Q: What is the target?

A: It is a DUF4369 domain-containing protein from Reichenbachiella, and the sequence here may cover just one domain. The site combines strands, neighbouring loops and one side of a helix. All structures and outcomes come from computation, with none measured in an experiment.

Q: The target sequence is MKRKIVCSACALLLSIGICAQGDPHNESGFIVTPDEVIYGDVTINVDGNDLMIRTGRHIYNWTADKVTKVAVINPETGMTEKYVSGTFGMNEQNFFFEVLSDGKIVLLYREGLKFSKYDELEYAPYYVLMDGVIHSLAQSKKEFMGLFAEHHENEMSDFIKEKGIDLKNRSDLTKAFDYYNTKFGGSESYFVTNR

The starting design, a 90-residue minibinder, is SSEEEEDEIIDAILSKMSAEEIFILMQITEQIMNRLFRMLDDGDPEAEKLLELIGFGGEEGLKTLRKKNARFQKRMVKAAQKAADAEKAQ

Structure prediction before any mutation:
């Protein structure tokens, strides 16, 4: 099913849009606010939790607390870089998190979050969004497998063993969550919205 | 000139769509293409077969597909902006 869907979509899109070159210097994209979607050239400042967007001749600054989702097209890779805004822990401040895998459990990436402003210890850079709440991703295999325990723990354990998934590796984690979200998450998406 | 003709066809199709329809298409397209490119980066043999089947096989074919997808997405952003502006004016 996944191969048929990917193949059909690729064929359709290529039939419509036969193009030779992109502009590698454009950061075209959009931001989603509670009220609207705003399109333009986006420059995201993840560390500072803000962004700039140019819409025609106007440049606007937005902070993470006013934006829910961000998409930026990378002209070199052809991939869309995706971010969500959310709070973490007891902190009322919104932070931007990069989306690595979207689905029933959303895998997120963000460096530089600390346990407190007085503590040099940082959280590991991986998080999950589940049921509207952002959690740090457990680093032990036992606690990690707890994400899937009520549904598909055995199948995920088999996948992790067979593929040699390293729980500290960005690409490997993305593969694990892509597998979970595709096989067991249906068509659920946090990032894709109808409105 | 061929690229200009392709852009005209793309723009003509997109011009018949609402901002909401374009927004949905953009998001579905990026999900599919991001997934394909990740599989190719990982050396997935089924993704490599698909790439060959659709005529973008090899390193140069993949580079072309990445550029084409970025260009298509960029045109969708522009079309969605135009449609959204027109809808607000009504």
């Amino acid at each position: 099913m996944k191969r048929k869907i990917v193949c059909s979509a690729c064929a359709l899109l290529l039939s419509i849009g036969i193009c030779a070159q992109g502009d590698p210097h454009n950061e075209s994209g959009f931001i989603v606010t509670p009220d609207e979607v705003i399109y333009g050239d986006v420059t995201i400042n993840v560390d500072g939790n803000d962004l700039m967007i140019r819409t025609g001749r106007h440049i606007y600054n937005w902070t993470a607390d006013k934006v829910t989702k961000v998409a930026v097209i990378n002209p070199e890779t052809g991939m869309t870089e995706k971010y969500v805004s959310g709070t973490f822990g007891m902190n009322e401040q919104n932070f931007f998190f990069e989306v690595l895998s979207d689905g029933k459990i959303v895998l997120l990436y963000r460096e530089g979050l600390k346990f407190s402003k007085y503590d040099e210890l940082e959280y590991a850079p991986y998080y999950v969004l589940m049921d509207g709440v952002i959690h740090s991703l457990a680093q032990s295999k036992k606690e990690f497998m707890g994400l899937f325990a009520e549904h598909h723990e055995n199948e995920m354990s088999d996948f992790i063993k067979e593929k040699g998934i390293d729980l500290k590796n960005r690409s490997d984690l993305t593969k694990a969550f892509d597998y979970y979200n595709t096989k067991f998450g249906g068509s659920e998406s946090y990032f894709v919205t109808n409105r | 000139s061929s690229e200009e003709e392709e852009d005209e066809i793309i723009d003509a199709i997109l011009s018949k769509m609402s901002a909401e329809e374009i927004f949905i298409l953009m998001q579905i397209t990026e999900q599919i293409m991001n997934r394909l490119f990740r599989m190719l980066d990982d050396g997935d043999p089924e993704a490599e077969k698909l790439l060959e089947l659709i005529g973008f096989g090899g390193e140069e074919g993949l580079k072309t597909l990445r550029k084409k997808n970025a260009r298509f997405q960029k045109r969708m952003v522009k079309a969605a902006q135009k449609a959204a502006d027109a809808e607000k004016a009504q």

How do they meet?

A: Mostly through the binder's second and fourth helices. They cover the target's aromatic F30 and Y39, its stretch from T77 to T80, and its helix around D178. Each candidate is compared with the template, the best design so far.

Q: What does A84Q do?

A: It improves predicted binding. Alanine on the fourth helix only grazes the target's Y39. Glutamine lies against that ring and hydrogen-bonds to the backbone of target V37, so its reach and polar tip probably explain the gain. Elsewhere, binder D42 gains a salt bridge with target K175. This becomes the template.

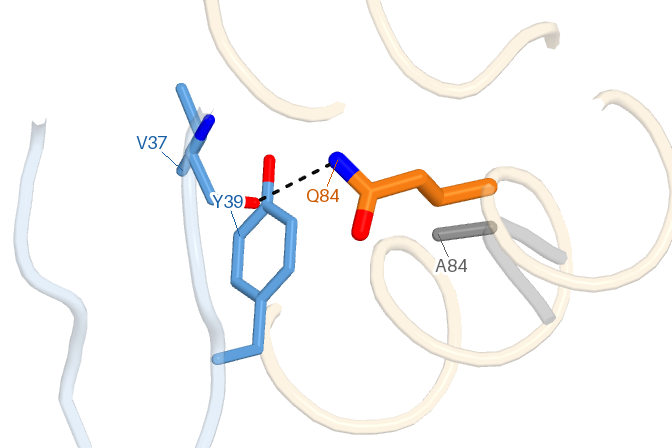
A84Q beside target V37 and Y39, with the old side chain gray, the new one orange and target residues blue. Throughout, dashed lines are the polar contacts of just the one model drawn; the text counts only contacts that most of the models share.

Q: And F23L/E30A, on the second helix?

A: Predicted binding is improved. Leucine keeps phenylalanine's contacts with target F30 and Y39, gives up V37, and reaches T193 and R195. Alanine still touches target T80 but loses glutamate's salt bridge with K82. Leucine may fit the aromatic patch better, though neither replacement is tested alone. Both join Q84 in the template.

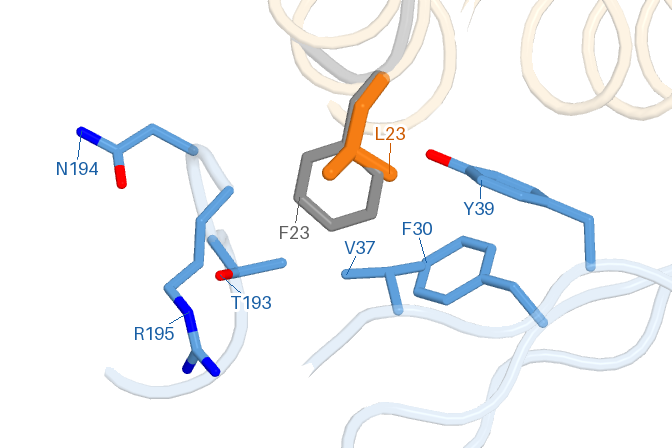
F23L among target F30, V37, Y39 and T193 to R195, with the old binder laid onto the new pose.

Q: What about E21D/R71S?

A: Predicted binding is unchanged. Neither position holds a steady contact with the target before or after, which may be why shorter side chains are tolerated. The template stays.

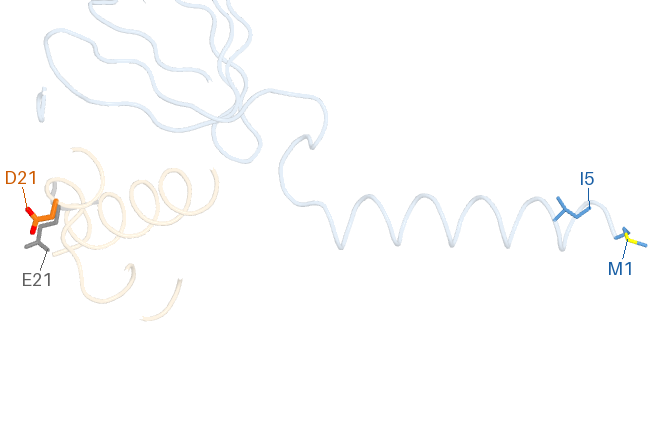
E21D, shown with target M1 and I5.

Q: How does E20D fare?

A: It leaves predicted binding about the same. The shorter acid, on the second helix, rests against target R195 instead of N194. That looks like an even trade, and it is not kept.

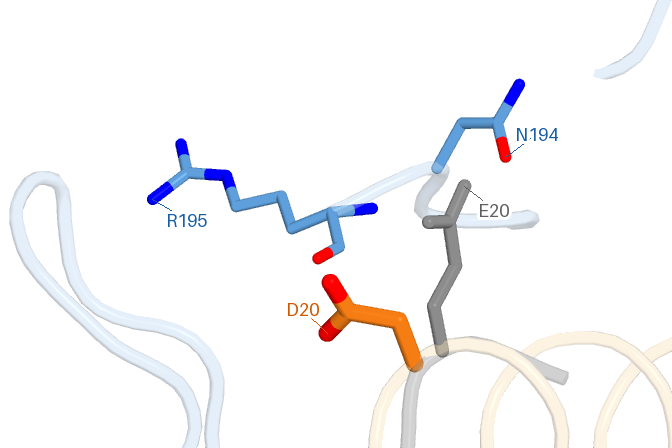
E20D beside target N194 and R195.

Q: Does E21Q make a difference?

A: Predicted binding is unchanged. Glutamine removes the charge but, like glutamate, finds no lasting partner on the target. The template keeps E21.

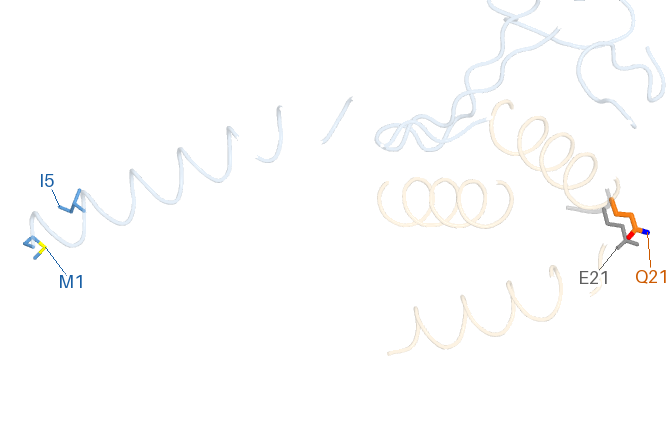
E21Q, shown with target M1 and I5.

Q: What happens with N34H?

A: Predicted binding is greatly reduced. Asparagine, on the second helix, lies against target M79 and hydrogen-bonds to the backbone of T80. Histidine keeps M79 but bonds to target D178 instead, while binder R38 loses its salt bridge with D178. Binder A30 and F37 also lose touch with target T80 and G78, respectively. The ring seems to disrupt a network that the small amide fits, so N34 stays.

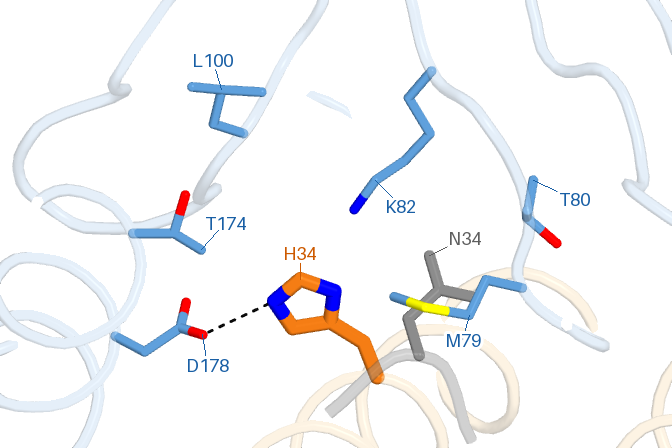
N34H with target M79, T80, K82 and D178.

Q: And S2G?

A: There is no real change in predicted binding. This position begins the first helix and has no steady target contact as either residue. Serine stays.

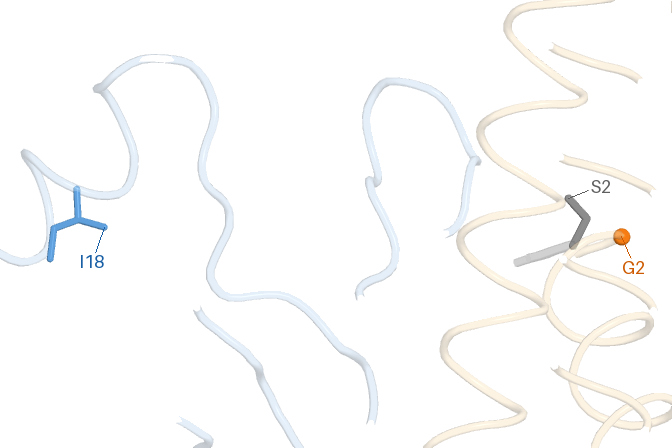
S2G, shown with target I18.

Q: What comes of K67Y?

A: Predicted binding is unchanged. Tyrosine on the fourth helix touches target C19, where lysine has no stable contact. An added contact away from the main site apparently offers little, and the replacement is dropped.

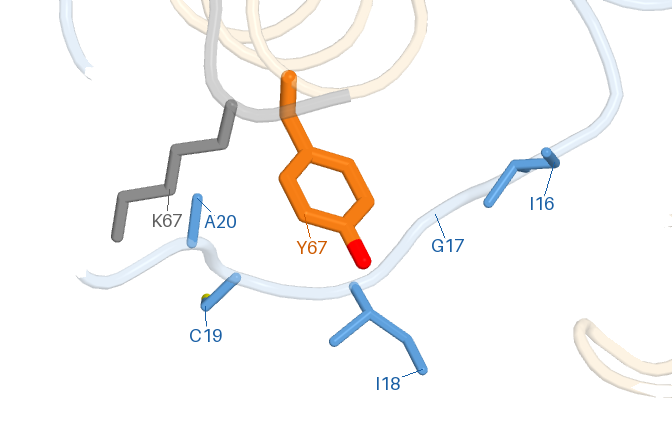
K67Y beside target residues I16 to A20.

Q: How about F37M/R66K?

A: The pair sharply reduces predicted binding. Phenylalanine on the second helix covers target G78 and M79, whereas methionine here touches only M79. On the fourth helix, lysine lies along target T77 and G78 but lacks arginine's hydrogen bond to the T77 backbone. Both changes may loosen the hold on this stretch, and their shares cannot be separated here. Neither is kept.

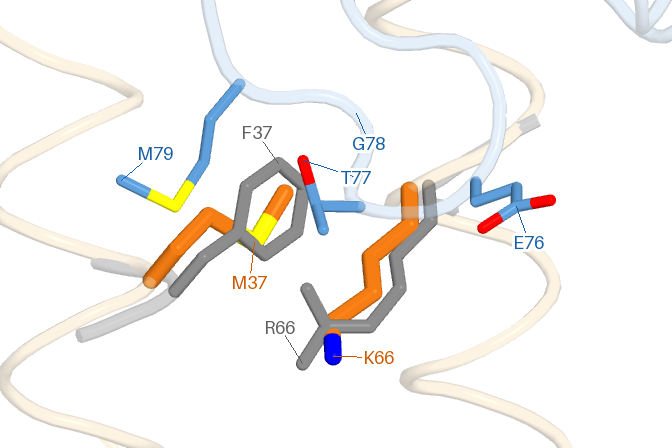
R66K and F37M around target residues E76 to M79.

Q: What does I54L/N69Q give?

A: Predicted binding stays level. Position 54, on the third helix, has no steady target contact either way. Glutamine at 69, on the fourth, loses asparagine's hydrogen bond to the backbone of target G78, while binder E20 gains one to target N194. Either the lost bond matters little or it is offset. The template stands.

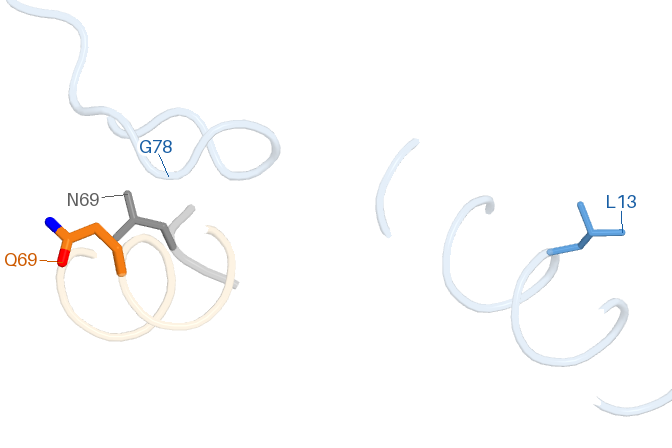
N69Q, shown with target L13 and G78.

Q: And F56N?

A: Predicted binding is unchanged. Neither residue in this binder loop engages the target consistently. Binder R35 loses its hydrogen bond to target T182 at no evident cost, and the template keeps F56.

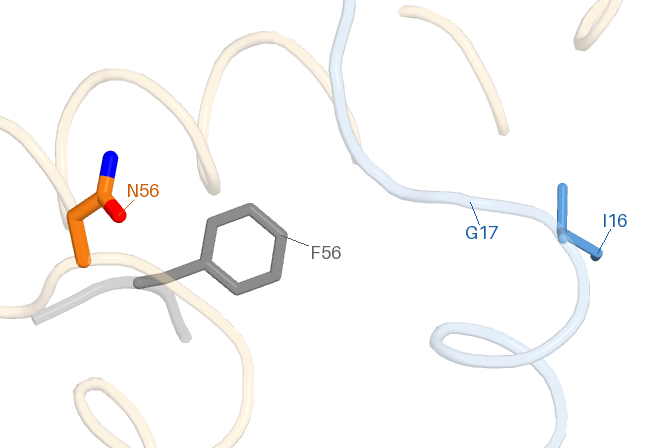
F56N, shown with target I16 and G17.

Q: What is the result of M17I/I54V?

A: Predicted binding is reduced. Position 17, in a binder loop, stays clear of the target, while valine at 54 gains contact with target L13. The pose shifts, and binder D42 loses a hydrogen bond to target S171. Altered packing within the binder could be responsible, but the contacts do not settle the cause. Both are dropped.

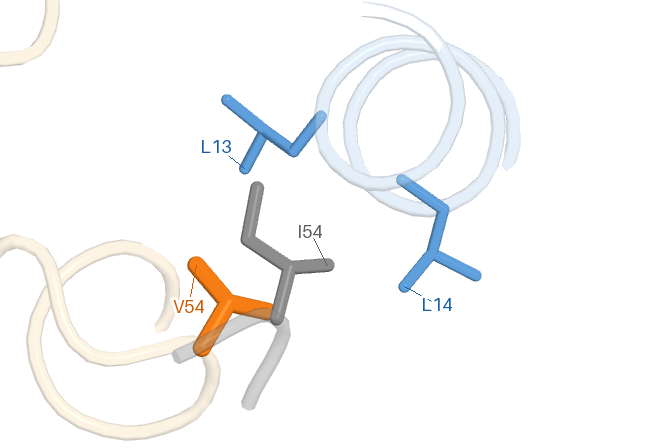
I54V beside target L13 and L14.

Q: How does E6D/N34S turn out?

A: Predicted binding is reduced by a large margin. Position 6, on the first helix, has no steady target contact either way. Serine at 34 only brushes target M79 and T80, and the bond to the T80 backbone disappears. The pose shifts, and binder F37 leaves M79. Although not isolated, N34S is the likelier cause, since histidine also loses that bond and fares poorly. The template stays.

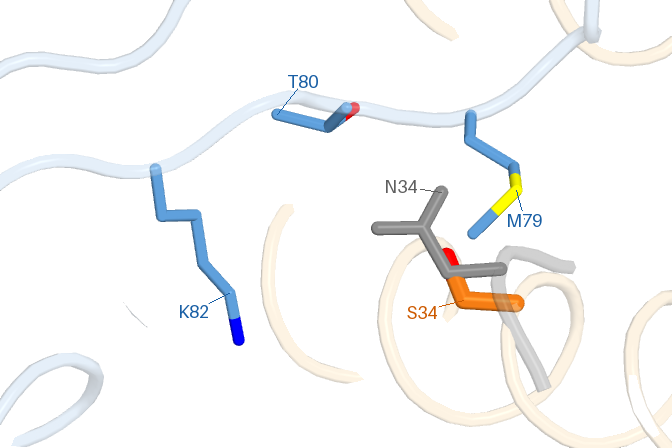
N34S with target M79, T80 and K82.

Q: What about A80K?

A: Predicted binding is greatly reduced, to the point that the complex cannot be modelled with confidence. Alanine on the fourth helix sits against target Y39. There is probably no room for a long, charged side chain, though no reliable structure shows this. Alanine stays.

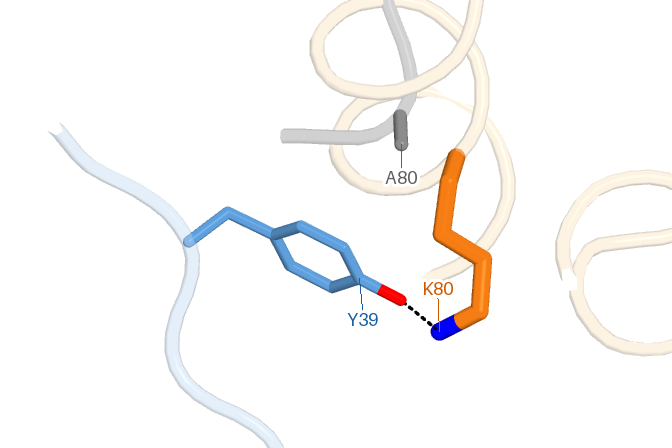
A80K beside target Y39.

Q: And F37M/I54L?

A: This candidate shows reduced predicted binding. Methionine touches both target G78 and M79 this time, leucine meets target C10 and L13, and binder D42 loses its bond to target S171. Since I54L appears in an earlier neutral candidate, suspicion falls on F37M. A flexible chain may cover this surface less well than a flat ring. Neither is adopted.

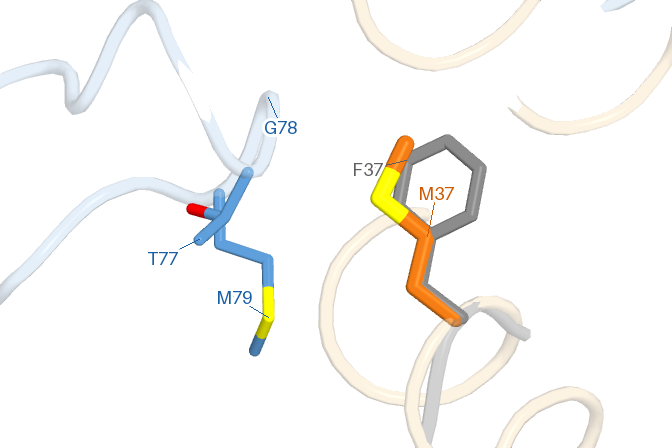
F37M beside target T77, G78 and M79.

Q: What does L23I/F72V do?

A: It strongly reduces predicted binding. Isoleucine keeps target F30 and Y39 but loses leucine's contacts with T193 and R195, perhaps because it branches closer to the backbone. Position 72 has no steady target contact either way, yet shrinking it could disturb the binder's own packing, so the cause is uncertain. The template stands.

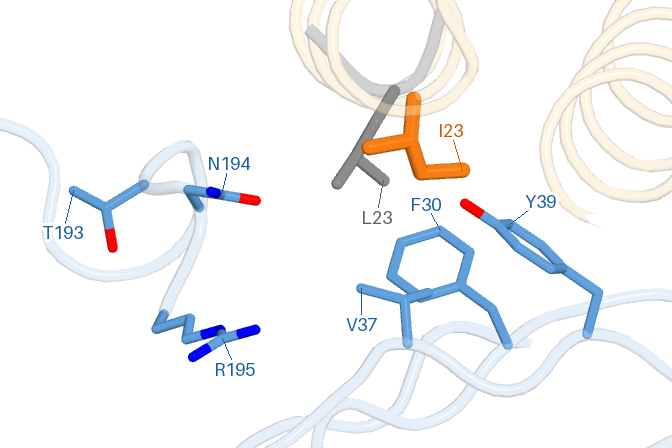
L23I among target F30, V37, Y39 and T193 to R195.

Q: Which design is best overall?

A: The one carrying F23L/E30A/A84Q. Its predicted binding is greatly improved over the start, and its interface is modelled with confidence.

Its sequence is SSEEEEDEIIDAILSKMSAEEILILMQITAQIMNRLFRMLDDGDPEAEKLLELIGFGGEEGLKTLRKKNARFQKRMVKAAQKAQDAEKAQ

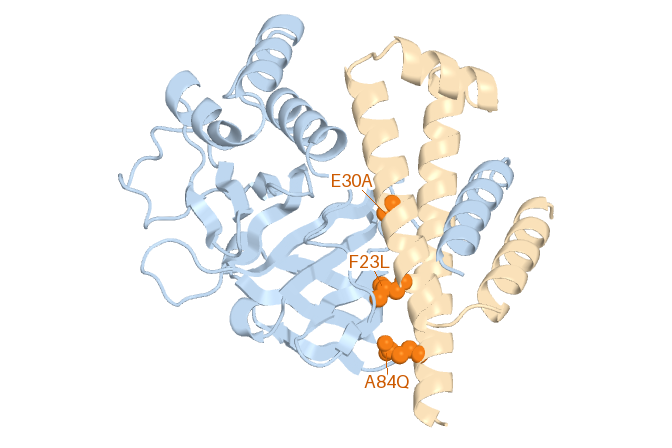
The final complex, with the target pale blue, the binder pale orange and side chains that differ from the start as orange spheres.

Q: What does this target want from a binder?

A: Around the target's F30 and Y39, the predictions favor leucine at binder position 23, which also reaches T193 and R195, a small alanine at 80, and glutamine at 84 to bond with the V37 backbone. Along the target's T77 to T80, they favor asparagine at 34 and arginine at 66 for backbone hydrogen bonds, with phenylalanine at 37. Alanine serves at 30, without a salt bridge. Binder R38, D42 and K88 pair with target D178, K175 and E36, though none is varied.

The predictions argue against lysine at 80 and histidine at 34. Serine at 34, methionine at 37, lysine at 66 and the pairs L23I/F72V and M17I/I54V also look unfavorable, with less certainty about individual replacements. Changes at outlying positions such as 2, 21, 56 and 67 bring no predicted gain.